The target is a bacterial VOC domain-containing protein.

Target sequence: MGYSIEVLTLPVGDVDRAIRFYTEQAGFVLDVDYHPNAGFRVVQLTPPGSSSSIQFGIGLTDAAPGSVRATYLVVNDIETAHRELTGRGVPVSPIRHKAETGDWQGDHAPGIDPERRDYASFADFTDPDGNTWLLQERGYTRGSGSQG

Starting minibinder sequence: MEEEKVYVLDLSDSGLTPEEMVERIKNKILSLEDEPSYRLIVFYSDGDEGYFTIRFASPGFERKLRRVLGYMEEYLRAKEAGDLESFFERLRRR

This is the structural model for those sequences.
Amino acid sequence: MGYSIEVLTLPVGDVDRAIRFYTEQAGFVLDVDYHPNAGFRVVQLTPPGSSSSIQFGIGLTDAAPGSVRATYLVVNDIETAHRELTGRGVPVSPIRHKAETGDWQGDHAPGIDPERRDYASFADFTDPDGNTWLLQERGYTRGSGSQG
Amino acid sequence: MEEEKVYVLDLSDSGLTPEEMVERIKNKILSLEDEPSYRLIVFYSDGDEGYFTIRFASPGFERKLRRVLGYMEEYLRAKEAGDLESFFERLRRR
């Protein structure tokens, strides 16, 4: 028996603003926006290339708007993803990576992992309601079309 | 400014059960699978309306559509039964 995460509920306070952010800036595909009345709305969006989706709306959850932290978006080229997101106006943090142990201060070192190791490079961004996302790189291949 | 195609499905005098309404809506959406995107406005009994914005580019779209239709069927059953507060409580706990 297998499981799949198919949809995650993301609490937002302004549904139309969230739709604009996720479609126009984050590049997610709008699947459905079902709005039968003022008290009930279901919006479902899918990150490009993902079989999992997010949903938000009105009447879907009692979680506080903006309360979800650290949802991961895994990408095969974090430099390209960072460039595309910032180019659309998303305030993405600088890329950082896991530092080697030793005399370091803090959690990560600045910049992309020099060896492009799986799961070593990170960036983050926050939606207009305060929900946070992490970009993490896996499966980078030098010389592929991903270095655009 | 993007102009999207708008389609209408009027079920307001149909006498259909919630399940039958959902099947009609599903069939209407599937009949429009050649449209890259559109809005569908559905009129229900008692002056309710709902709308869908549809894109056929997302992987697993039919599965995801069935999920939203499930919410819709549950909502319509609860509305018919006069039990919307219980429906919203169940939904919030999901």

All structures and outcomes here are computed rather than measured, so every statement about binding is a prediction drawn from a modeled interface.

## Mutant 1

Problem: The starting design, our first reference, has no reliable placement on the target. What does F52L+F88Y+R92K do?

Solution: Affinity is expected to stay about the same. Swapping a ring for leucine in strand 3, while adding a hydroxyl and exchanging positive side chains in helix 3, leaves the placement uncertain. There are no contacts to interpret, and the reference stays.

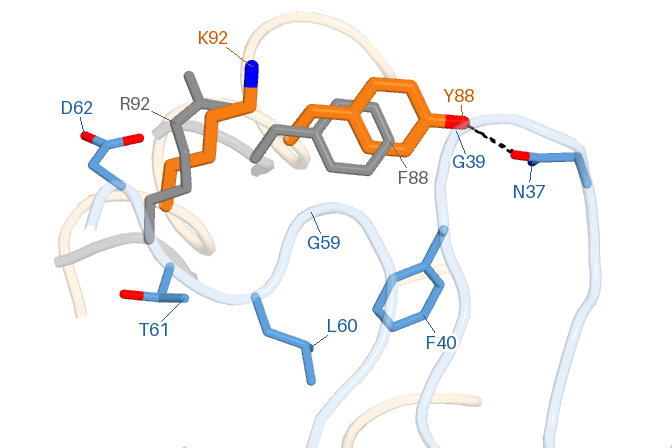
R92K and F88Y near target N37, F40 and D62, with old side chains in gray, new ones in orange and target residues in blue. Throughout, dashed lines are the polar contacts of just the one model drawn; some don't hold up in repeat predictions, and the text doesn't count them.

## Mutant 2

Problem: How does V42L+F88Y+L91V compare with the start?

Solution: It is expected to enhance affinity and becomes the reference. A defined interface now appears. In binder helix 3, Y88 hydrogen-bonds to target N37 and rests against G39, while binder V91 meets the hydrophobic target pair F40 and L60. Binder L42, in strand 2, only grazes target Y34. The helix contacts make chemical sense, but no single mutation can take the credit.

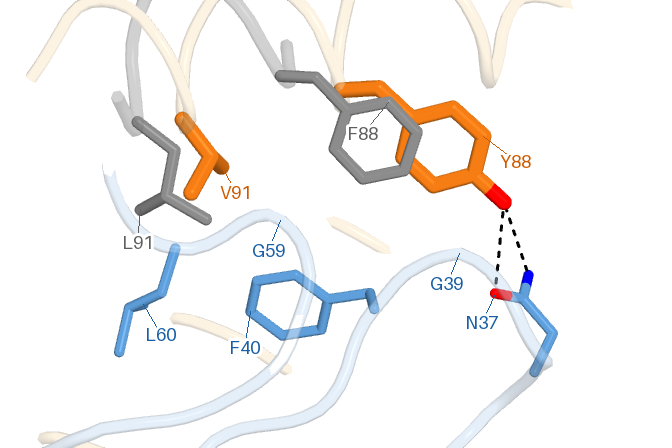
L91V and F88Y beside target N37, G39, F40 and L60.

## Mutant 3

Problem: What happens with E49A+F52D, both in strand 3?

Solution: The pair is expected to reduce affinity sharply. In the reference, binder E49 just brushes target P36, whereas binder F52 lies against target V32 and Y34. The mutant has no dependable placement. Putting a charged aspartate on that hydrophobic patch is a plausible cause, though the two mutations are not separated here.

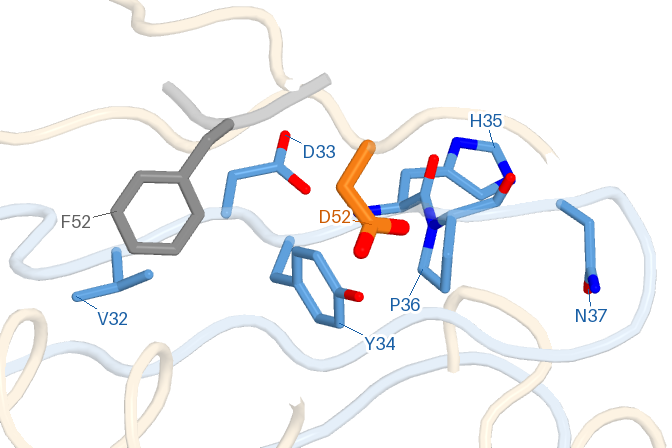
F52D overlaid on the reference pose, near target V32 and Y34.

## Mutant 4

Problem: What follows from the conservative combination F52L+R67K+F87Y?

Solution: Reduced affinity is expected, and the binding position becomes uncertain. All three original residues make contacts: F52 with target V32 and Y34, F87 in helix 3 with target F40, and R67 in helix 2 with target V7 and E6, including a salt bridge to the latter. Lysine keeps arginine's charge but not its shape, which could matter, although the blame cannot be assigned.

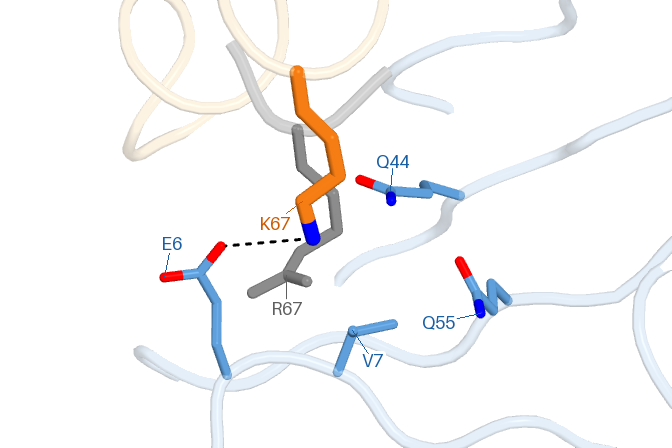
R67K with target E6, V7, Q44 and Q55.

## Mutant 5

Problem: How does the binder respond to F52Y+S58D?

Solution: This mutant is expected to reduce affinity. Binder S58, in a loop, hydrogen-bonds to target D31 and touches T46 in the reference. Aspartate there may repel target D31, while tyrosine at binder position 52 adds a polar group near target V32 and Y34. Either could explain why no clear binding arrangement remains.

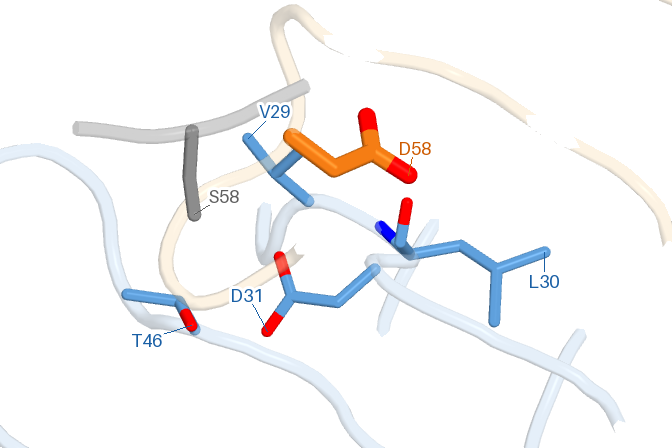
S58D superimposed on the reference pose, beside target D31 and T46.

## Mutant 6

Problem: What does T53Y do in strand 3?

Solution: A large drop in affinity is predicted. Binder T53 pairs its backbone with target D33, as neighboring strands do in a sheet, and sits against target L30 and D33. With tyrosine, the binder cannot be placed reliably, perhaps because the ring is too bulky for such close pairing.

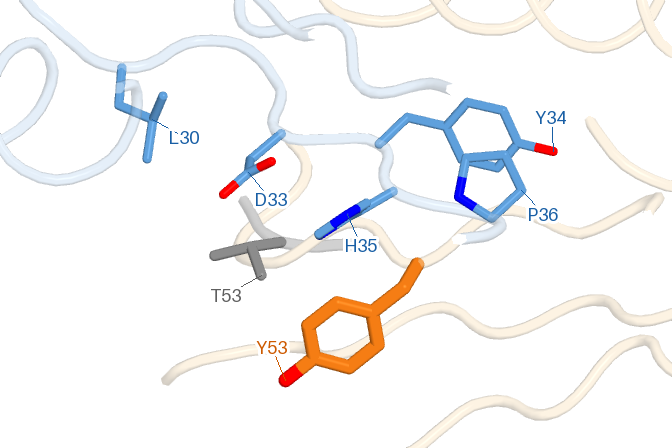
T53Y laid onto the reference pose, with target L30, D33 and H35.

## Mutant 7

Problem: What is the effect of the charge reversal R55E?

Solution: It is expected to reduce affinity. Binder R55, in strand 3, leans on target L30, and the mutant has no settled position. No salt bridge from this arginine is at stake, but glutamate may be unwelcome along a target strand that already carries the acidic D31 and D33.

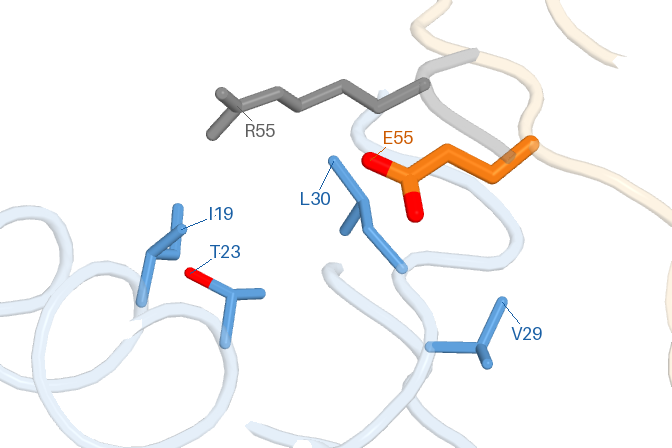
R55E near target V29 and L30.

## Mutant 8

Problem: And a reversal in the other direction, E49K?

Solution: Predicted affinity falls. Binder E49, in strand 3, makes only glancing contact with target P36, yet lysine leaves the whole placement in doubt. The contacts do not explain this result.

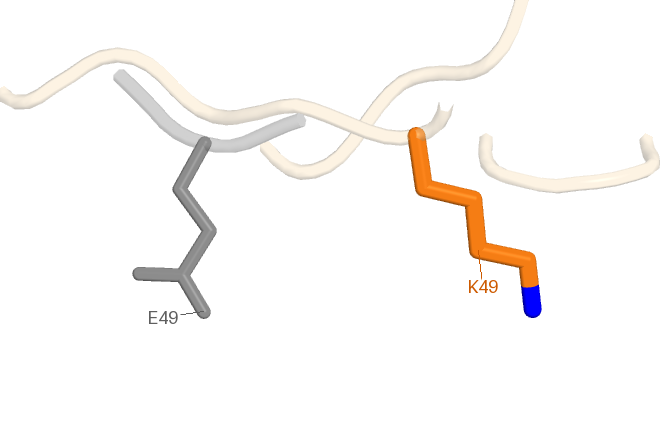
E49K overlaid on the reference pose, with no target residue close enough to draw.

## Mutant 9

Problem: What does F52L do on its own?

Solution: It is expected to enhance affinity, giving a new reference. Leucine keeps the contact with target Y34 and gives up V32. Elsewhere, binder R55 gains a backbone hydrogen bond with target D31 and binder K64 settles against that same residue, while binder R67 loses packing against target E6 but keeps its salt bridge.

A smaller hydrophobic side chain may let the strands pair more fully. The result also suggests that mutant 4 suffers from R67K, F87Y or the combination.

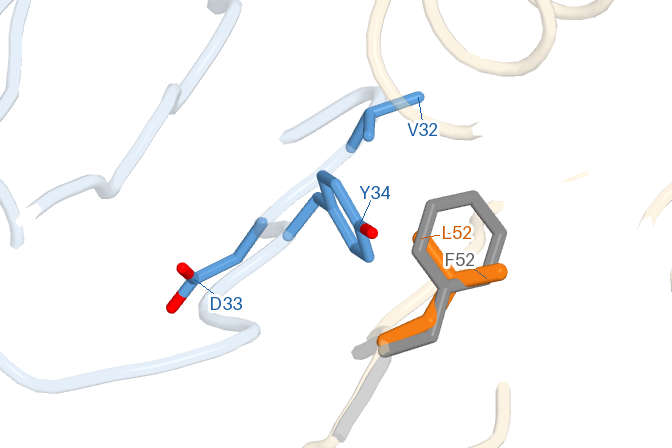
F52L beside target V32, D33 and Y34.

## Mutant 10

Problem: How does G50L+R67Y fare?

Solution: Affinity is expected to drop steeply, and no trustworthy placement remains. Tyrosine cannot reproduce the salt bridge from binder R67 to target E6. Leucine also adds bulk to strand 3, where binder G50 skims target H35 and P36. Lost charge pairing, crowding or both may be responsible.

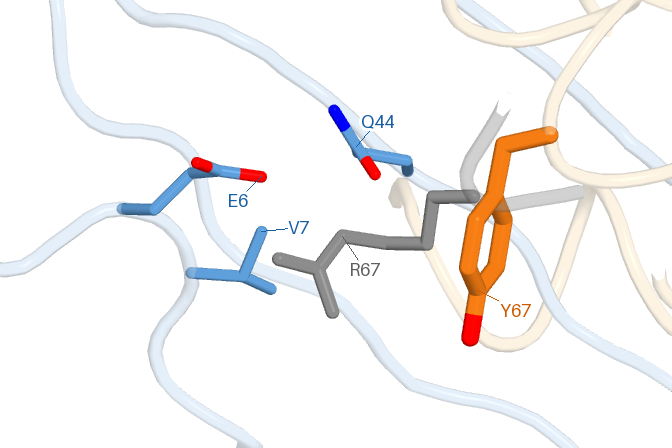
R67Y superimposed on the reference pose, near target E6, V7 and Q44.

## Mutant 11

Problem: What comes of Y51A+I54E+R63H?

Solution: The trio is expected to reduce affinity greatly. In strand 3, binder Y51 pairs its backbone with target H35, rests against it, and makes further hydrogen bonds to target H35 and R41. Alanine keeps only faint contacts. In helix 2, R63H loses a salt bridge to target E6, while binder position 54 is marginal before and after.

Binder R55 and K64 also lose their bonds to target D31, with K64 turning to target E6 and S51. This suggests a shifted interface whose new contacts do not compensate.

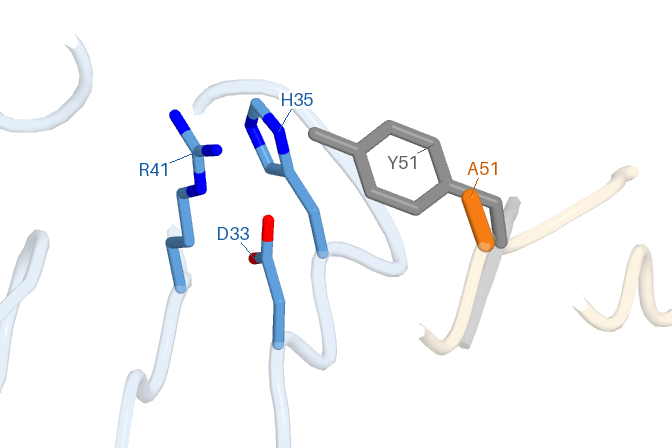
Y51A with target D33, H35 and R41.

## Mutant 12

Problem: What does Y88E do in helix 3?

Solution: Much weaker binding is predicted. The tyrosine's hydrogen bond to target N37 and its contact with target G39 both disappear, and glutamate only grazes target G59. A flexible, charged side chain seems a poor substitute for a flat ring lying against glycine.

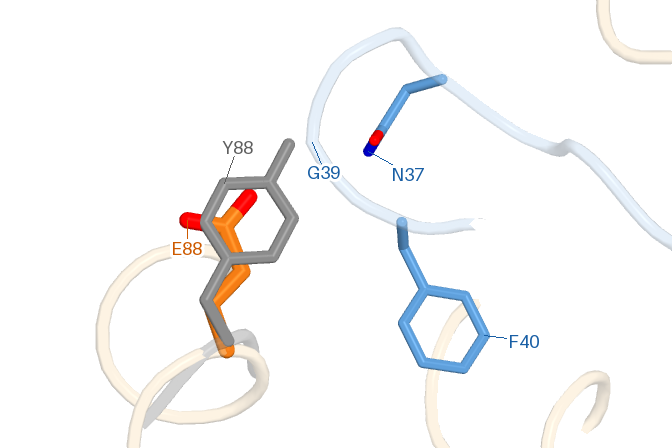
Y88E near target N37, G39 and F40.

## Mutant 13

Problem: How does strand 3 respond to Y51F+T53K+R55Q?

Solution: These mutations are expected to reduce affinity substantially. The original residues pair their backbones with target H35, D33 and D31, respectively, and the mutant has no clear docking position. Although backbone bonds need no particular side chain, losing the tyrosine hydroxyl or the strand-favoring threonine could undermine the arrangement. The individual effects remain unresolved.

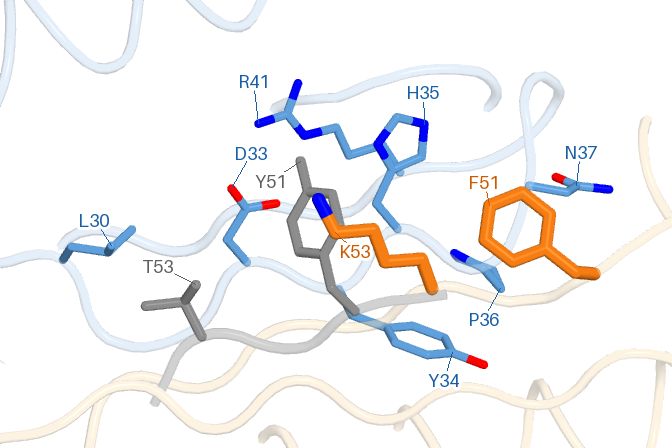
Y51F and T53K laid onto the reference pose, with target L30, D33, H35 and R41.

## Mutant 14

Problem: What happens with G15S+V68I?

Solution: Enhanced affinity is expected, and both mutations enter the reference. In helix 2, binder I68 keeps valine's contacts with target V32 and Y34 and also reaches target V42, while binder R55 loses its contact with target L30. Binder position 15, in a loop, has no lasting target contact either way. Better filling of the hydrophobic patch is an appealing explanation, but V68I is not tested alone.

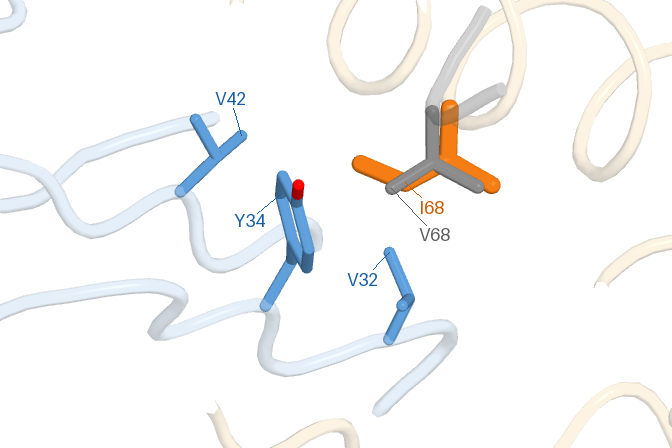
V68I beside target V32, Y34 and V42.

## Mutant 15

Problem: What does removing a hydroxyl from helix 2 with Y75F do?

Solution: It is expected to enhance affinity and is carried forward. The ring still lies against target P36 and N37, although its hydrogen bond to N37 is gone. Binder Y44 gains a hydrogen bond to the backbone of target P36, and binder I68 loses contact with target V42. Perhaps the hydroxyl's bond does not repay the cost of shedding water, or its removal allows a better fit nearby.

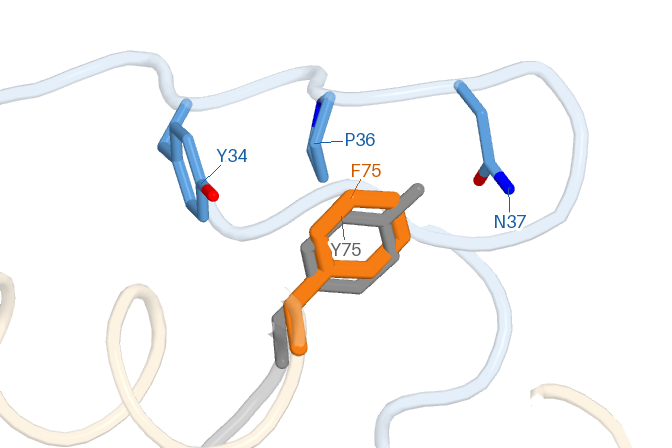
Y75F with target Y34, P36 and N37.

## Mutant 16

Problem: How does G50D+S58E compare with this reference?

Solution: Predicted affinity is far lower. Binder D50 now presses against target P36, but binder E58 loses serine's hydrogen bond to target D31 and hardly reaches V29. Also gone are binder Y51's backbone pairing with target H35, binder Y44's bond to target P36 and binder I68's contact with target Y34. Added bulk and negative charge near both ends of strand 3 may disturb its alignment.

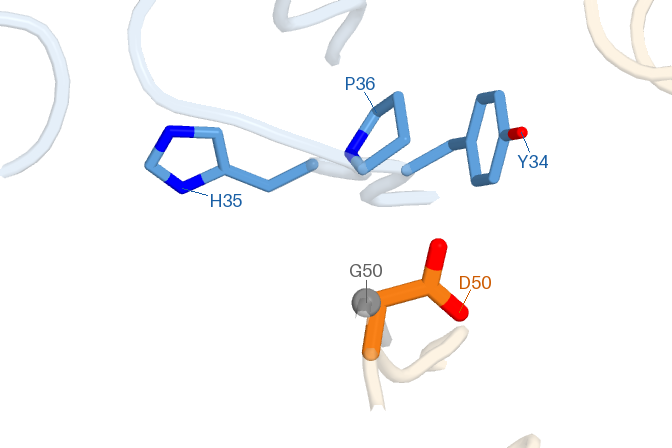
G50D beside target Y34, H35 and P36.

## Mutant 17

Problem: What does removing a hydroxyl from helix 3 with Y88F do?

Solution: It is expected to reduce affinity. The ring stays against target G39, but the hydrogen bond to target N37 is lost, as is binder Y44's bond to target P36. Unlike the hydroxyl at binder position 75, this one appears useful. The penalty is milder than for Y88E, which suggests the ring contributes too.

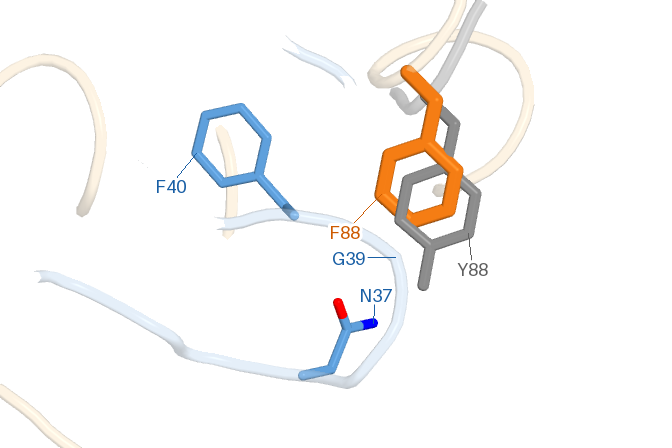
Y88F near target N37, G39 and F40.

## Mutant 18

Problem: What results from Y51M+L52K+R55Y in strand 3?

Solution: A large reduction in affinity is expected. Binder M51 loses the hydrogen bonds to target H35 and R41, binder K52 leaves target Y34, and binder Y55 no longer pairs with the backbone of target D31. All three retain only slight contacts, and binder K64 shifts toward target E6 and S51. As in mutant 11, the strand pairing seems to loosen, with no single mutation isolated as the cause.

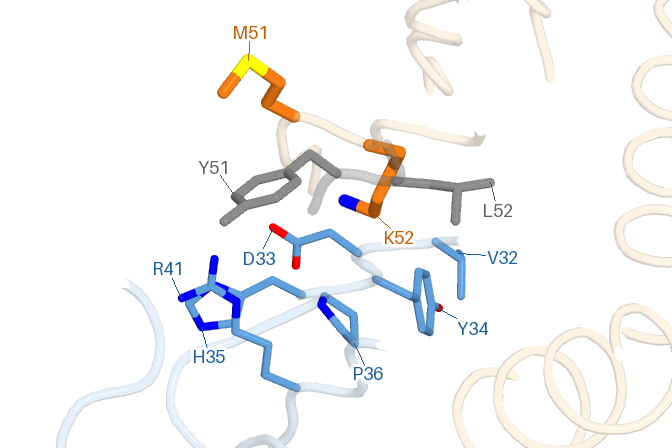
Y51M and L52K with target D33, Y34, H35 and R41.

## What this target wants

The best design is mutant 15, which carries G15S+V42L+F52L+V68I+Y75F+F88Y+L91V. It has a confidently modeled interface and is expected to bind far more strongly than the start.

Final sequence: MEEEKVYVLDLSDSSLTPEEMVERIKNKILSLEDEPSYRLILFYSDGDEGYLTIRFASPGFERKLRRILGYMEEFLRAKEAGDLESFYERVRRR

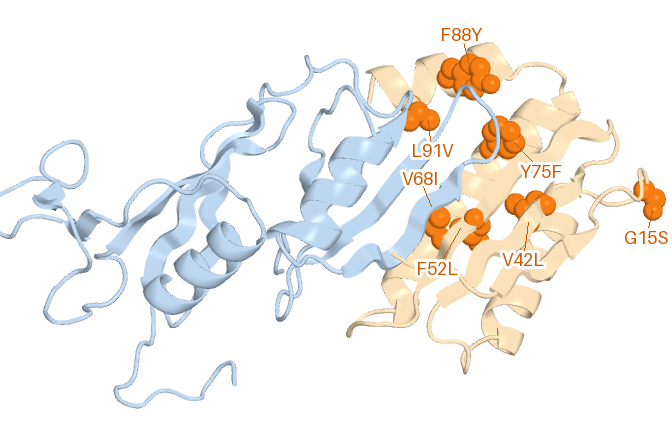
The final complex, with the target in pale blue, the binder in pale orange and side chains that differ from the start as orange spheres.

The predictions favor a binder strand that pairs with the target's backbone, joining binder Y51, T53 and R55 to target H35, D33 and D31. Along this stretch, they prefer glycine at 50, a hydrogen-bonding tyrosine at 51, leucine over phenylalanine at 52 and compact threonine at 53, followed by serine at loop position 58.

In helix 2, the favored design meets acids with positive charge: binder R63 and R67 pair with target E6, and binder K64 with target D31. Binder I68, Y71 and M72 cover the hydrophobic surface around target Y34, while binder position 75 does better with phenylalanine than tyrosine. In helix 3, tyrosine is preferred at 88, where it reaches target N37 and G39, and the hydrophobic binder residues F87 and V91 meet target F40.

The predictions argue against charge at binder position 52, a bulky ring at 53, glutamate at 55 or 88 and, for unclear reasons, lysine at 49. On the weaker evidence of combined mutations, they also disfavor enlarging binder G50, placing an acid at 58 and replacing the arginines that face target E6.